Walking a nanobody across the surface of a phage tail protein

The target is a phage tail protein from Pseudomonas protegens, and the sequence shown may be only one domain of it.

Target sequence: MADRYYLEVAEDSRVLFRFDNVVNRGSIPDSAKPVSPEVFAKTLERREGVPYLLEDGSIEFKLLSGMTPDERQARMERAWRDNELLRTGGLRDRHRDEAEIGIASTLSDDQYSELLGYIQALRAWPQSEYFPLIEHRPAPPFWLAEQTQ

Starting nanobody, numbered sequentially along the chain: QVQLQESGGGLVQAGGSLTLSCAVSGLTSDIPLVGWFRQAPGKEREFVAAILWDGSRTYYTDSVKGRFTISRDNAKNTVFLQMNSLKPEDTAVYYCAALDLGSYNFLYNPDDYDYWGQGTQVTVSS

Structure prediction before any mutation:
Amino acid sequence: MADRYYLEVAEDSRVLFRFDNVVNRGSIPDSAKPVSPEVFAKTLERREGVPYLLEDGSIEFKLLSGMTPDERQARMERAWRDNELLRTGGLRDRHRDEAEIGIASTLSDDQYSELLGYIQALRAWPQSEYFPLIEHRPAPPFWLAEQTQ
Amino acid sequence: QVQLQESGGGLVQAGGSLTLSCAVSGLTSDIPLVGWFRQAPGKEREFVAAILWDGSRTYYTDSVKGRFTISRDNAKNTVFLQMNSLKPEDTAVYYCAALDLGSYNFLYNPDDYDYWGQGTQVTVSS
């Protein structure tokens, strides 16, 4: 079919949105530009600043003009939270798939309940009065490190 | 603190019109995205429309293009969804949602939106 990965960029080339044509739940905007898998993956790297799509097709991370240390910390903490949602979402989806096809669950019922509670806490984290203080992050279930290799 | 409050839902006959409003306060990003999702009974939340806060870009899911218009009021922190030619398939709870510019990942994924309203029911009778 057509290209798989697309980026929507602003007039100054700042990356606004990412689209994966395999998993999108809607049409990709006509203004979105197709990009290679390598360029798409570059925009997901945890770096200071925000990604820009340069004229040569490469990605550069630039700090926004006037970004305060507090704004930078908040942006980095949201990135951490988003990565945790990706990781835990994979475990949740695996459990649901196992249940649907009737095979033995990797997680116990208690572990799955704890996982869902952690996911909910992660979703609420940016609205917490303690955000973005790392010491107040939602605490993951202790078993979670054993599920991520 | 970011707050989103929807209003304007209700019961309407097919072919009719409604305007939803979302009052937005507390956004601190330079270019936030504000939009609408909807959830029909037994279905997942789905993207409806969104607008960049500076007004430069609007986005719509295919099933509402030409019927729905998203806009914002420059003088008030309010986003509107004008819904015309309503169909029974448009029946859902409609949620206002917001995303700061630096956390944009995927336009259509509700997990990427940080802030949500309480929802307002829209019912379209045949």

Every structure and every outcome described here is a structure prediction model's opinion of the interface; nothing was measured in a laboratory.

The first design carried p.Asn105Trp/p.Phe106Asp, two neighboring mutations in CDR3. Should the binder carry this pair, its affinity for the target was predicted to hold about steady, so the starting nanobody remained the working design. Binder Asn105 had paired backbone to backbone with target Arg18, and Trp105 kept that pairing while adding contact with target Phe17. Phe106 had packed against Arg18, Phe19 and Phe40 of the target, whereas Asp106 made only faint contact there. The new contact of Trp105 may have offset what was lost at 106, since a large aromatic ring suits a greasy neighbor such as Phe17.

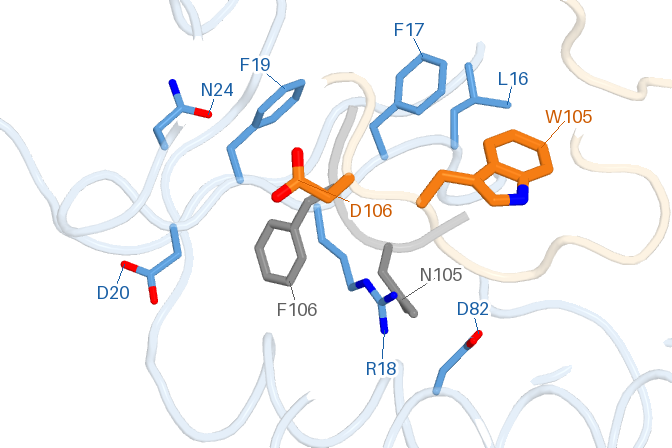
The p.Asn105Trp/p.Phe106Asp mutations (old side chains gray, new ones orange) near target residues Phe17, Arg18, Phe19 and Asp82 (blue). Here and below, any dashes link polar atoms that lie close in one sampled model; only those that persist from model to model count as bonds in the text.

Next came p.Leu33Phe/p.Tyr59Phe, one mutation in CDR1 and one in CDR2. For the binder carrying both, the association with the target was predicted to be disfavored relative to the working design, which stayed unchanged. Leu33 had packed on target Phe17. Tyr59 had hydrogen-bonded to target Glu8 and rested against Glu8, Phe17 and Pro29. The model could not place either new side chain with confidence. Phenylalanine lacks tyrosine's hydroxyl, so losing the bond to Glu8 is a plausible part of the cost, but the pair does not show which mutation mattered more.

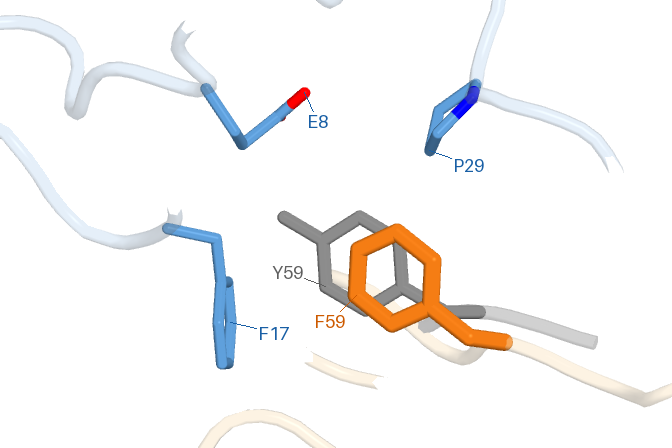
The p.Tyr59Phe mutation beside target residues Glu8, Phe17 and Pro29.

The following design combined p.Tyr59Gln in CDR2 with p.Gly102Ala in CDR3. Effect on affinity: strongly detrimental, by prediction, and the working design was kept. Gly102 had only brushed target residues Arg14, Val50 and Arg75, while Tyr59 had held the contacts with Glu8, Phe17 and Pro29 already described. Neither replacement settled into a confident position. Glutamine is polar but has no aromatic ring to lay against Phe17 and Pro29, which may account for some of the loss; the share due to Ala102 cannot be separated.

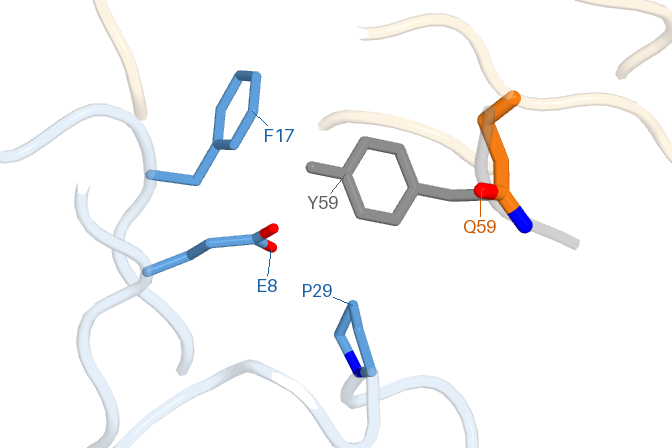
The p.Tyr59Gln mutation beside target residues Glu8, Phe17 and Pro29.

Positions 105 and 106 were then changed together again, as p.Asn105Ile/p.Phe106Tyr. Should the binder carry these, its affinity was expected to stay roughly level, and the working design did not change. Ile105 kept the backbone pairing with target Arg18 and also packed on Phe17. Tyr106 gave up the packing of Phe106 and only grazed Arg18, Asp20 and Asn24. Nearby, binder Leu101 shifted its packing from target Arg14 to Arg78. As with Trp105, a hydrophobic side chain against Phe17 may have balanced the weaker contact at 106.

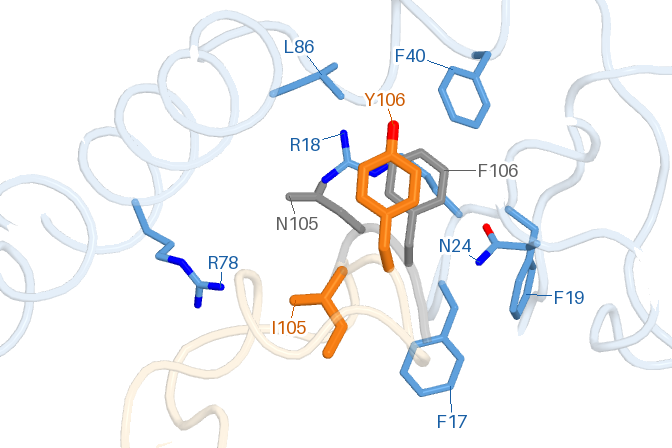
The p.Asn105Ile/p.Phe106Tyr mutations near target residues Phe17, Arg18, Phe40 and Arg78.

Another CDR3 pair followed, p.Gly102Asp/p.Phe106Met. For the binder carrying it, the association with the target was predicted to be about on par with the working design, which again stood. Asp102 formed a salt bridge with target Arg14, where Gly102 had no side chain to offer. Met106, however, only skimmed Arg18, losing the packing on Phe19 and Phe40. Leu101 also let go of Arg14, and Asp114 lost its backbone hydrogen bond to target Gln127. One reading is that the new charge pair paid for these losses.

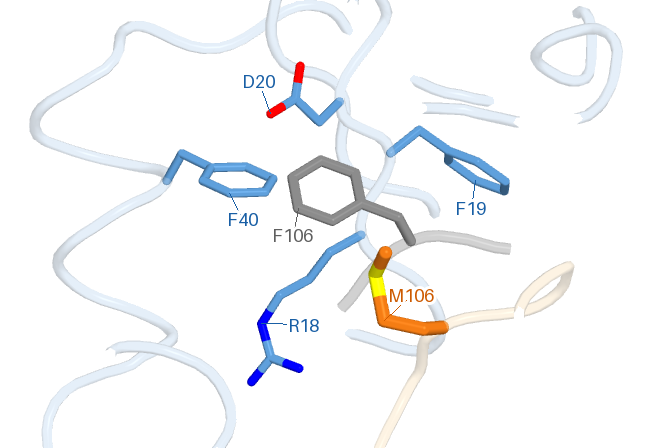
The p.Phe106Met mutation near target residues Arg18, Phe19, Asp20 and Phe40.

The next design carried p.Leu33Asn in CDR1 and p.Phe106Tyr in CDR3. Effect on affinity: detrimental, according to the model, so the working design was retained. Leu33 had packed on target Phe17 and Phe106 on Arg18, Phe19 and Phe40; neither new side chain was placed confidently. Phe106Tyr had come out level when paired with Asn105Ile, so suspicion leans toward Asn33, a polar side chain facing the hydrophobic Phe17. That remains an inference, because the partner mutation differed.

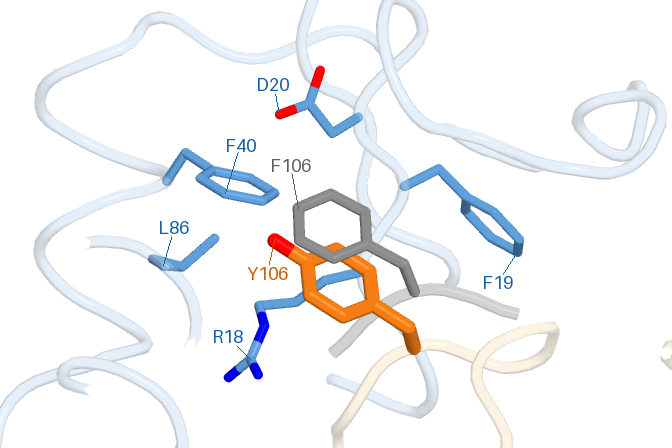
The p.Phe106Tyr mutation near target residues Arg18, Phe19, Phe40 and Leu86.

In p.Leu101Phe/p.Asn105Gly, both mutations again lay in CDR3. Should the binder carry them, its affinity was predicted to remain much the same, and the working design was left as it was. Leu101 had packed on target Arg14 and Leu16; Phe101 lost that packing but gained a backbone hydrogen bond to Arg75. Gly105, with no side chain beyond a hydrogen, still paired with the backbone of Arg18. This suggests that position 105 contributed largely through its backbone, which most residues can supply.

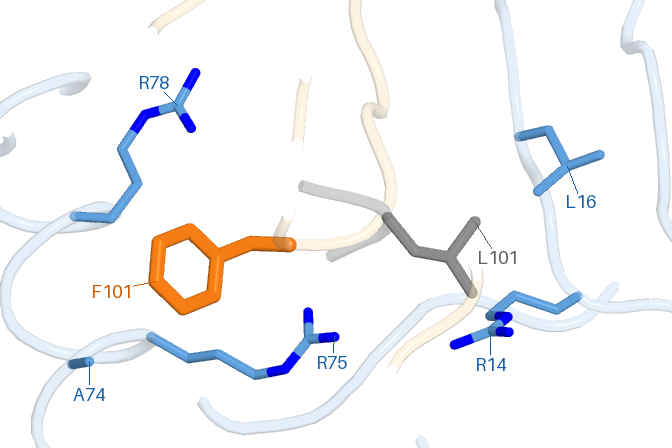
The p.Leu101Phe mutation near target residues Arg14, Leu16, Arg75 and Arg78.

Two acidic residues were replaced in p.Asp30Gly/p.Asp114Ser, one in CDR1 and the other in CDR3. For the binder carrying both, the association was modelled as roughly equal to that of the working design, which was not replaced. Asp30 had formed a salt bridge with target Arg14, and Asp114 had bridged Arg78 and Arg81 and hydrogen-bonded through its backbone to Gln127. Gly30 made no lasting contact, and Ser114 scarcely met Arg78. Leu101 lost its packing on Arg14 as well. The contacts do not explain why such losses cost so little.

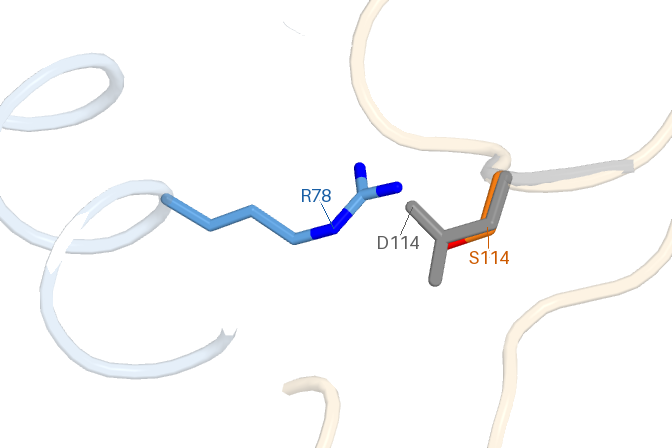
The p.Asp114Ser mutation near target residue Arg78, with the old binder laid onto the new pose.

CDR3 was changed again with p.Phe106Tyr/p.Asp112Phe. Effect on affinity: strongly beneficial, in the model's estimate, and this became the new working design. Asp112 had made no steady contact with the target, whereas Phe112 packed on Asp82, Leu85 and Leu86. Tyr106 rested on Arg18 and Leu86, no longer on Phe19 or Phe40. Asp114 gained packing on target Pro126, while Leu101 lost Arg14 and Tyr104 lost a backbone hydrogen bond to Arg18. The likeliest source of the gain is the aromatic ring of Phe112 against two leucines, since Phe106Tyr had brought no improvement in its two earlier pairings.

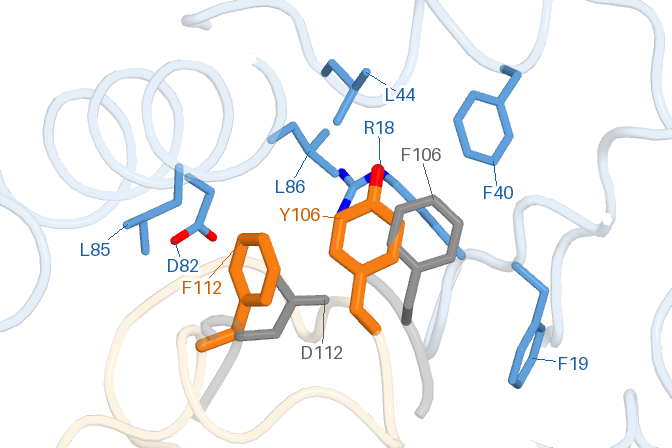
The p.Phe106Tyr/p.Asp112Phe mutations near target residues Arg18, Phe40, Asp82, Leu85 and Leu86.

On this new background, p.Asp100Glu/p.Asn105Ser was tried in CDR3. Should the binder carry the pair, its affinity was predicted to hold about steady, so the working design with Tyr106 and Phe112 was kept. Asp100 had made a backbone hydrogen bond to target Arg78, and Glu100 merely touched that residue. Asn105 had hydrogen-bonded to Arg18 and Asp82 and packed on Asp82; Ser105 kept the bond to Asp82 and paired backbone to backbone with Arg18. Tyr115 gained a hydrogen bond to Arg78. Serine is smaller than asparagine but still polar, which may be why the exchange was tolerated.

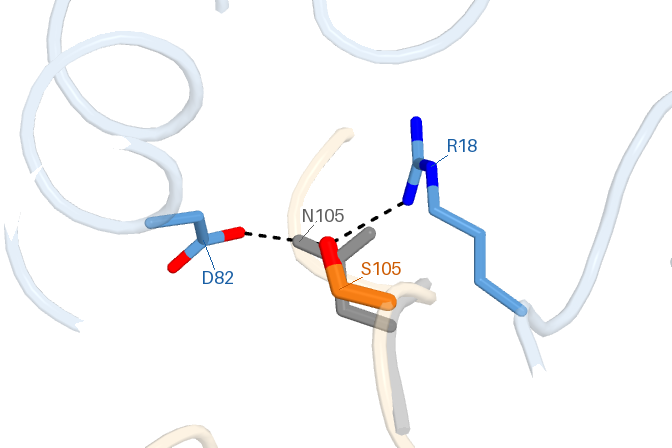
The p.Asn105Ser mutation near target residues Arg18 and Asp82.

The next design joined p.Leu33Ala in CDR1 to p.Phe112Glu in CDR3. For the binder carrying them, the association was predicted to be heavily disfavored relative to the working design, which stayed in place. Ala33 barely reached target Phe17, and Glu112 lost all steady contact with Asp82, Leu85 and Leu86. Binder Ile31, Leu52 and Leu99 picked up contacts with Arg14 or Phe17, but Tyr104, Tyr108 and Asp114 each lost one. A negative charge near Asp82 and two leucines is a poor match, which probably contributed, though the smaller Ala33 may share the blame.

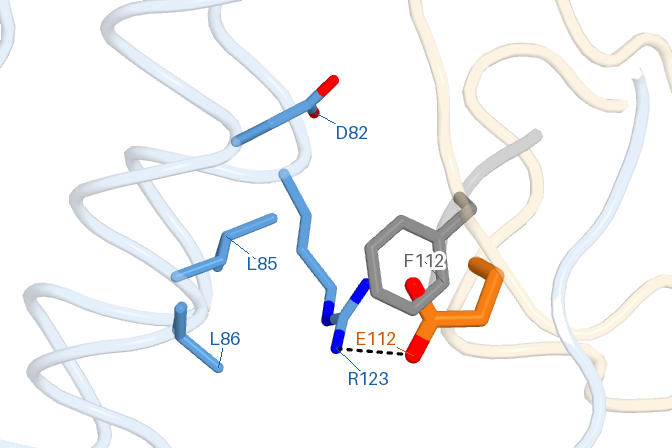
The p.Phe112Glu mutation near target residues Asp82, Leu85, Leu86 and Arg123.

Two leucines were then introduced with p.Pro32Leu/p.Gly102Leu, in CDR1 and CDR3. Effect on affinity: beneficial, as predicted, and the design became the new working design. Pro32 had made no steady contact, and Leu32 lightly touched target Arg14 and Leu16. Gly102 had offered a backbone hydrogen bond to Arg75; Leu102 instead packed on Met67 and Arg75. Asp100 now formed a salt bridge with Arg78, while Asp30 lost the one with Arg14. The added hydrophobic surface at 102 may explain much of the gain, but the two mutations were not tested apart.

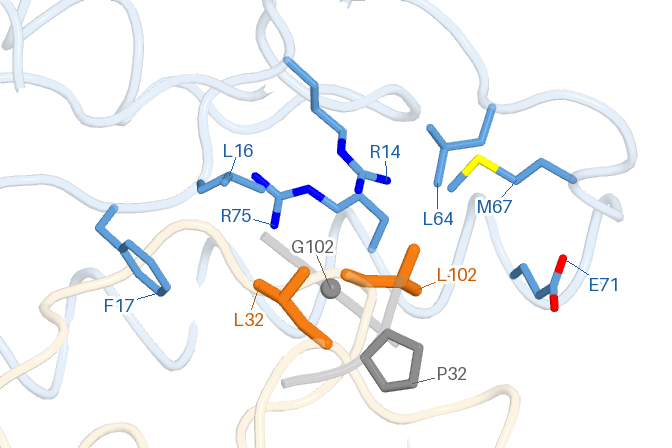
The p.Pro32Leu/p.Gly102Leu mutations near target residues Arg14, Leu16, Met67 and Arg75.

After that came p.Leu52Phe in CDR2 with p.Asp114Thr in CDR3. Should the binder carry both, its affinity was expected to fall, and the working design was unchanged. Phe52 packed on target Leu16 as well as the Phe17 that Leu52 had touched. Thr114, by contrast, lost the salt bridges to Arg78 and Arg81 and only grazed Arg78 and Gln127. Asp100 and Leu102 also lost packing, on Arg78 and Met67. Removing a negative charge that faced two arginines may be the reason, although Asp114Ser had been tolerated on the starting background.

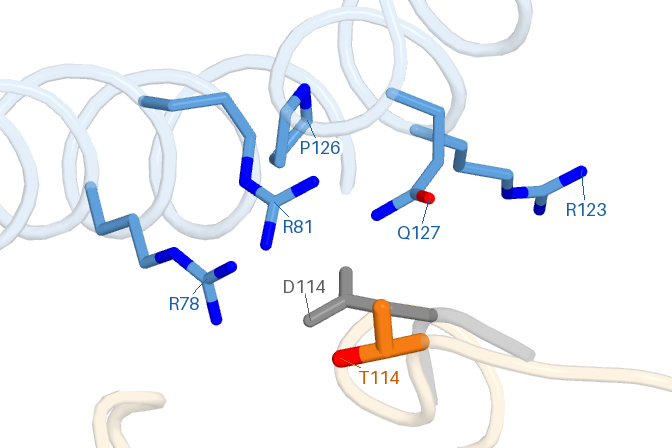
The p.Asp114Thr mutation near target residues Arg78, Arg81, Pro126 and Gln127.

The pair p.Asp100Glu/p.Asn105Ser was tried once more, now beside Leu32 and Leu102. For the binder carrying it, the association was predicted to be favored over the working design, and it was carried forward. Asp100 had bridged target Arg78 alone, while Glu100 formed salt bridges with both Arg75 and Arg78. Ser105 gave up side-chain bonds to Arg18 and Asp82 but paired through its backbone with Leu16 and Arg18. Leu102 moved from Met67 to Leu64, Asp111 gained packing on Leu85, Tyr104 lost Arg75, and Asp114 lost its salt bridge with Arg81. The second charge pair made by Glu100 is a reasonable explanation; on the earlier background it had formed none.

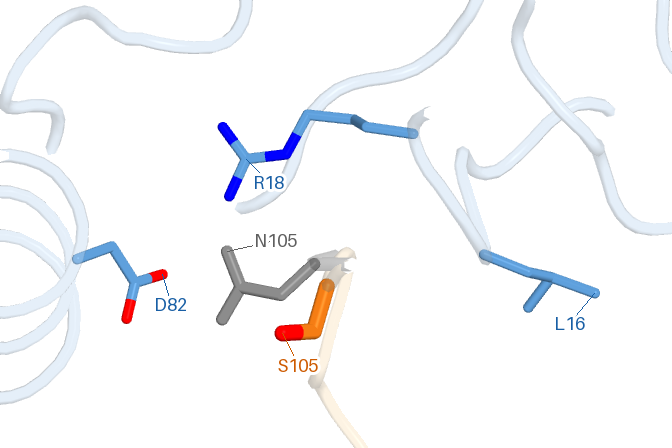
The p.Asn105Ser mutation near target residues Leu16, Arg18 and Asp82.

Then p.Leu99Ile/p.Tyr106Trp altered two more CDR3 positions. Effect on affinity: detrimental, by prediction, so the working design was kept. Trp106 packed on target Arg18, Phe19, Phe40 and Leu86, touching more than Tyr106 had. Ile99, however, barely met Phe17, where Leu99 had packed. Glu100 lost its salt bridge with Arg75, and Leu102 its packing there, although Tyr104 gained contact with that arginine. The bulk of tryptophan may have disturbed its neighbors, but the pair leaves this unresolved.

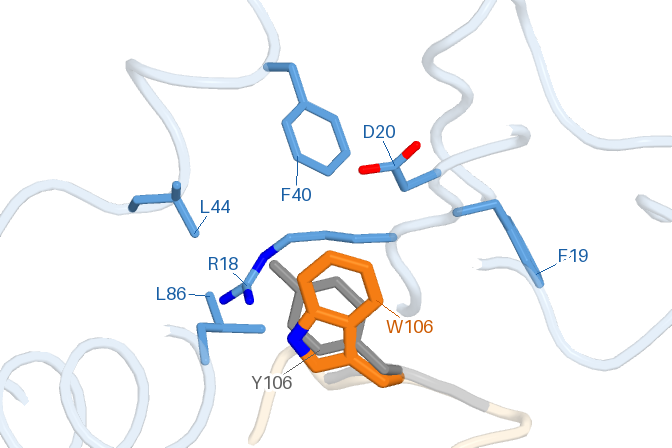
The p.Tyr106Trp mutation near target residues Arg18, Phe19, Phe40 and Leu86.

The best design overall was therefore the one carrying Leu32, Glu100, Leu102, Ser105, Tyr106 and Phe112, predicted to be far better than the starting nanobody.

Final nanobody sequence: QVQLQESGGGLVQAGGSLTLSCAVSGLTSDILLVGWFRQAPGKEREFVAAILWDGSRTYYTDSVKGRFTISRDNAKNTVFLQMNSLKPEDTAVYYCAALELLSYSYLYNPDFYDYWGQGTQVTVSS

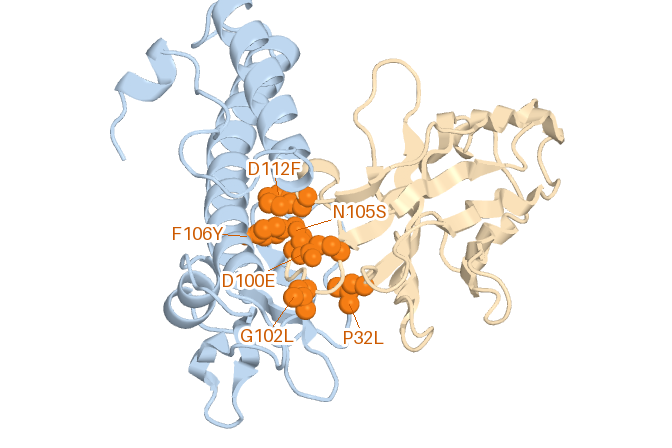
The whole final complex, with the target in pale blue, the binder in pale orange and the side chains that differ from the start shown as orange spheres.

Taken together, the predictions favor a binder that meets this target with hydrophobic side chains in the middle and acidic ones opposite its arginines. Leucine at 33 suits target Phe17: phenylalanine, asparagine and alanine there all appeared in weaker designs, though always with a second mutation. Tyrosine at 59 offers both a ring and a hydroxyl to the area around Glu8, Phe17 and Pro29, and neither phenylalanine nor glutamine served in its place, with the same caution. Position 112 favors a large hydrophobic side chain against Leu85 and Leu86, and an acid there is best avoided. Leucine at 102 looks useful near Leu64 and Arg75, although it arrived together with Leu32. An acid at 100 suits Arg75 and Arg78, but glutamate helped only once Leu32 and Leu102 were present, a reminder that a mutation's value depends on its surroundings. An acid at 114 is the cautious choice facing Arg78, since serine was tolerated and threonine came with a loss. Position 105 is forgiving, because its backbone does much of the work. Position 106 accepted several side chains early on, but more contact from tryptophan brought no predicted benefit, so filling space there should not come at the expense of neighboring contacts.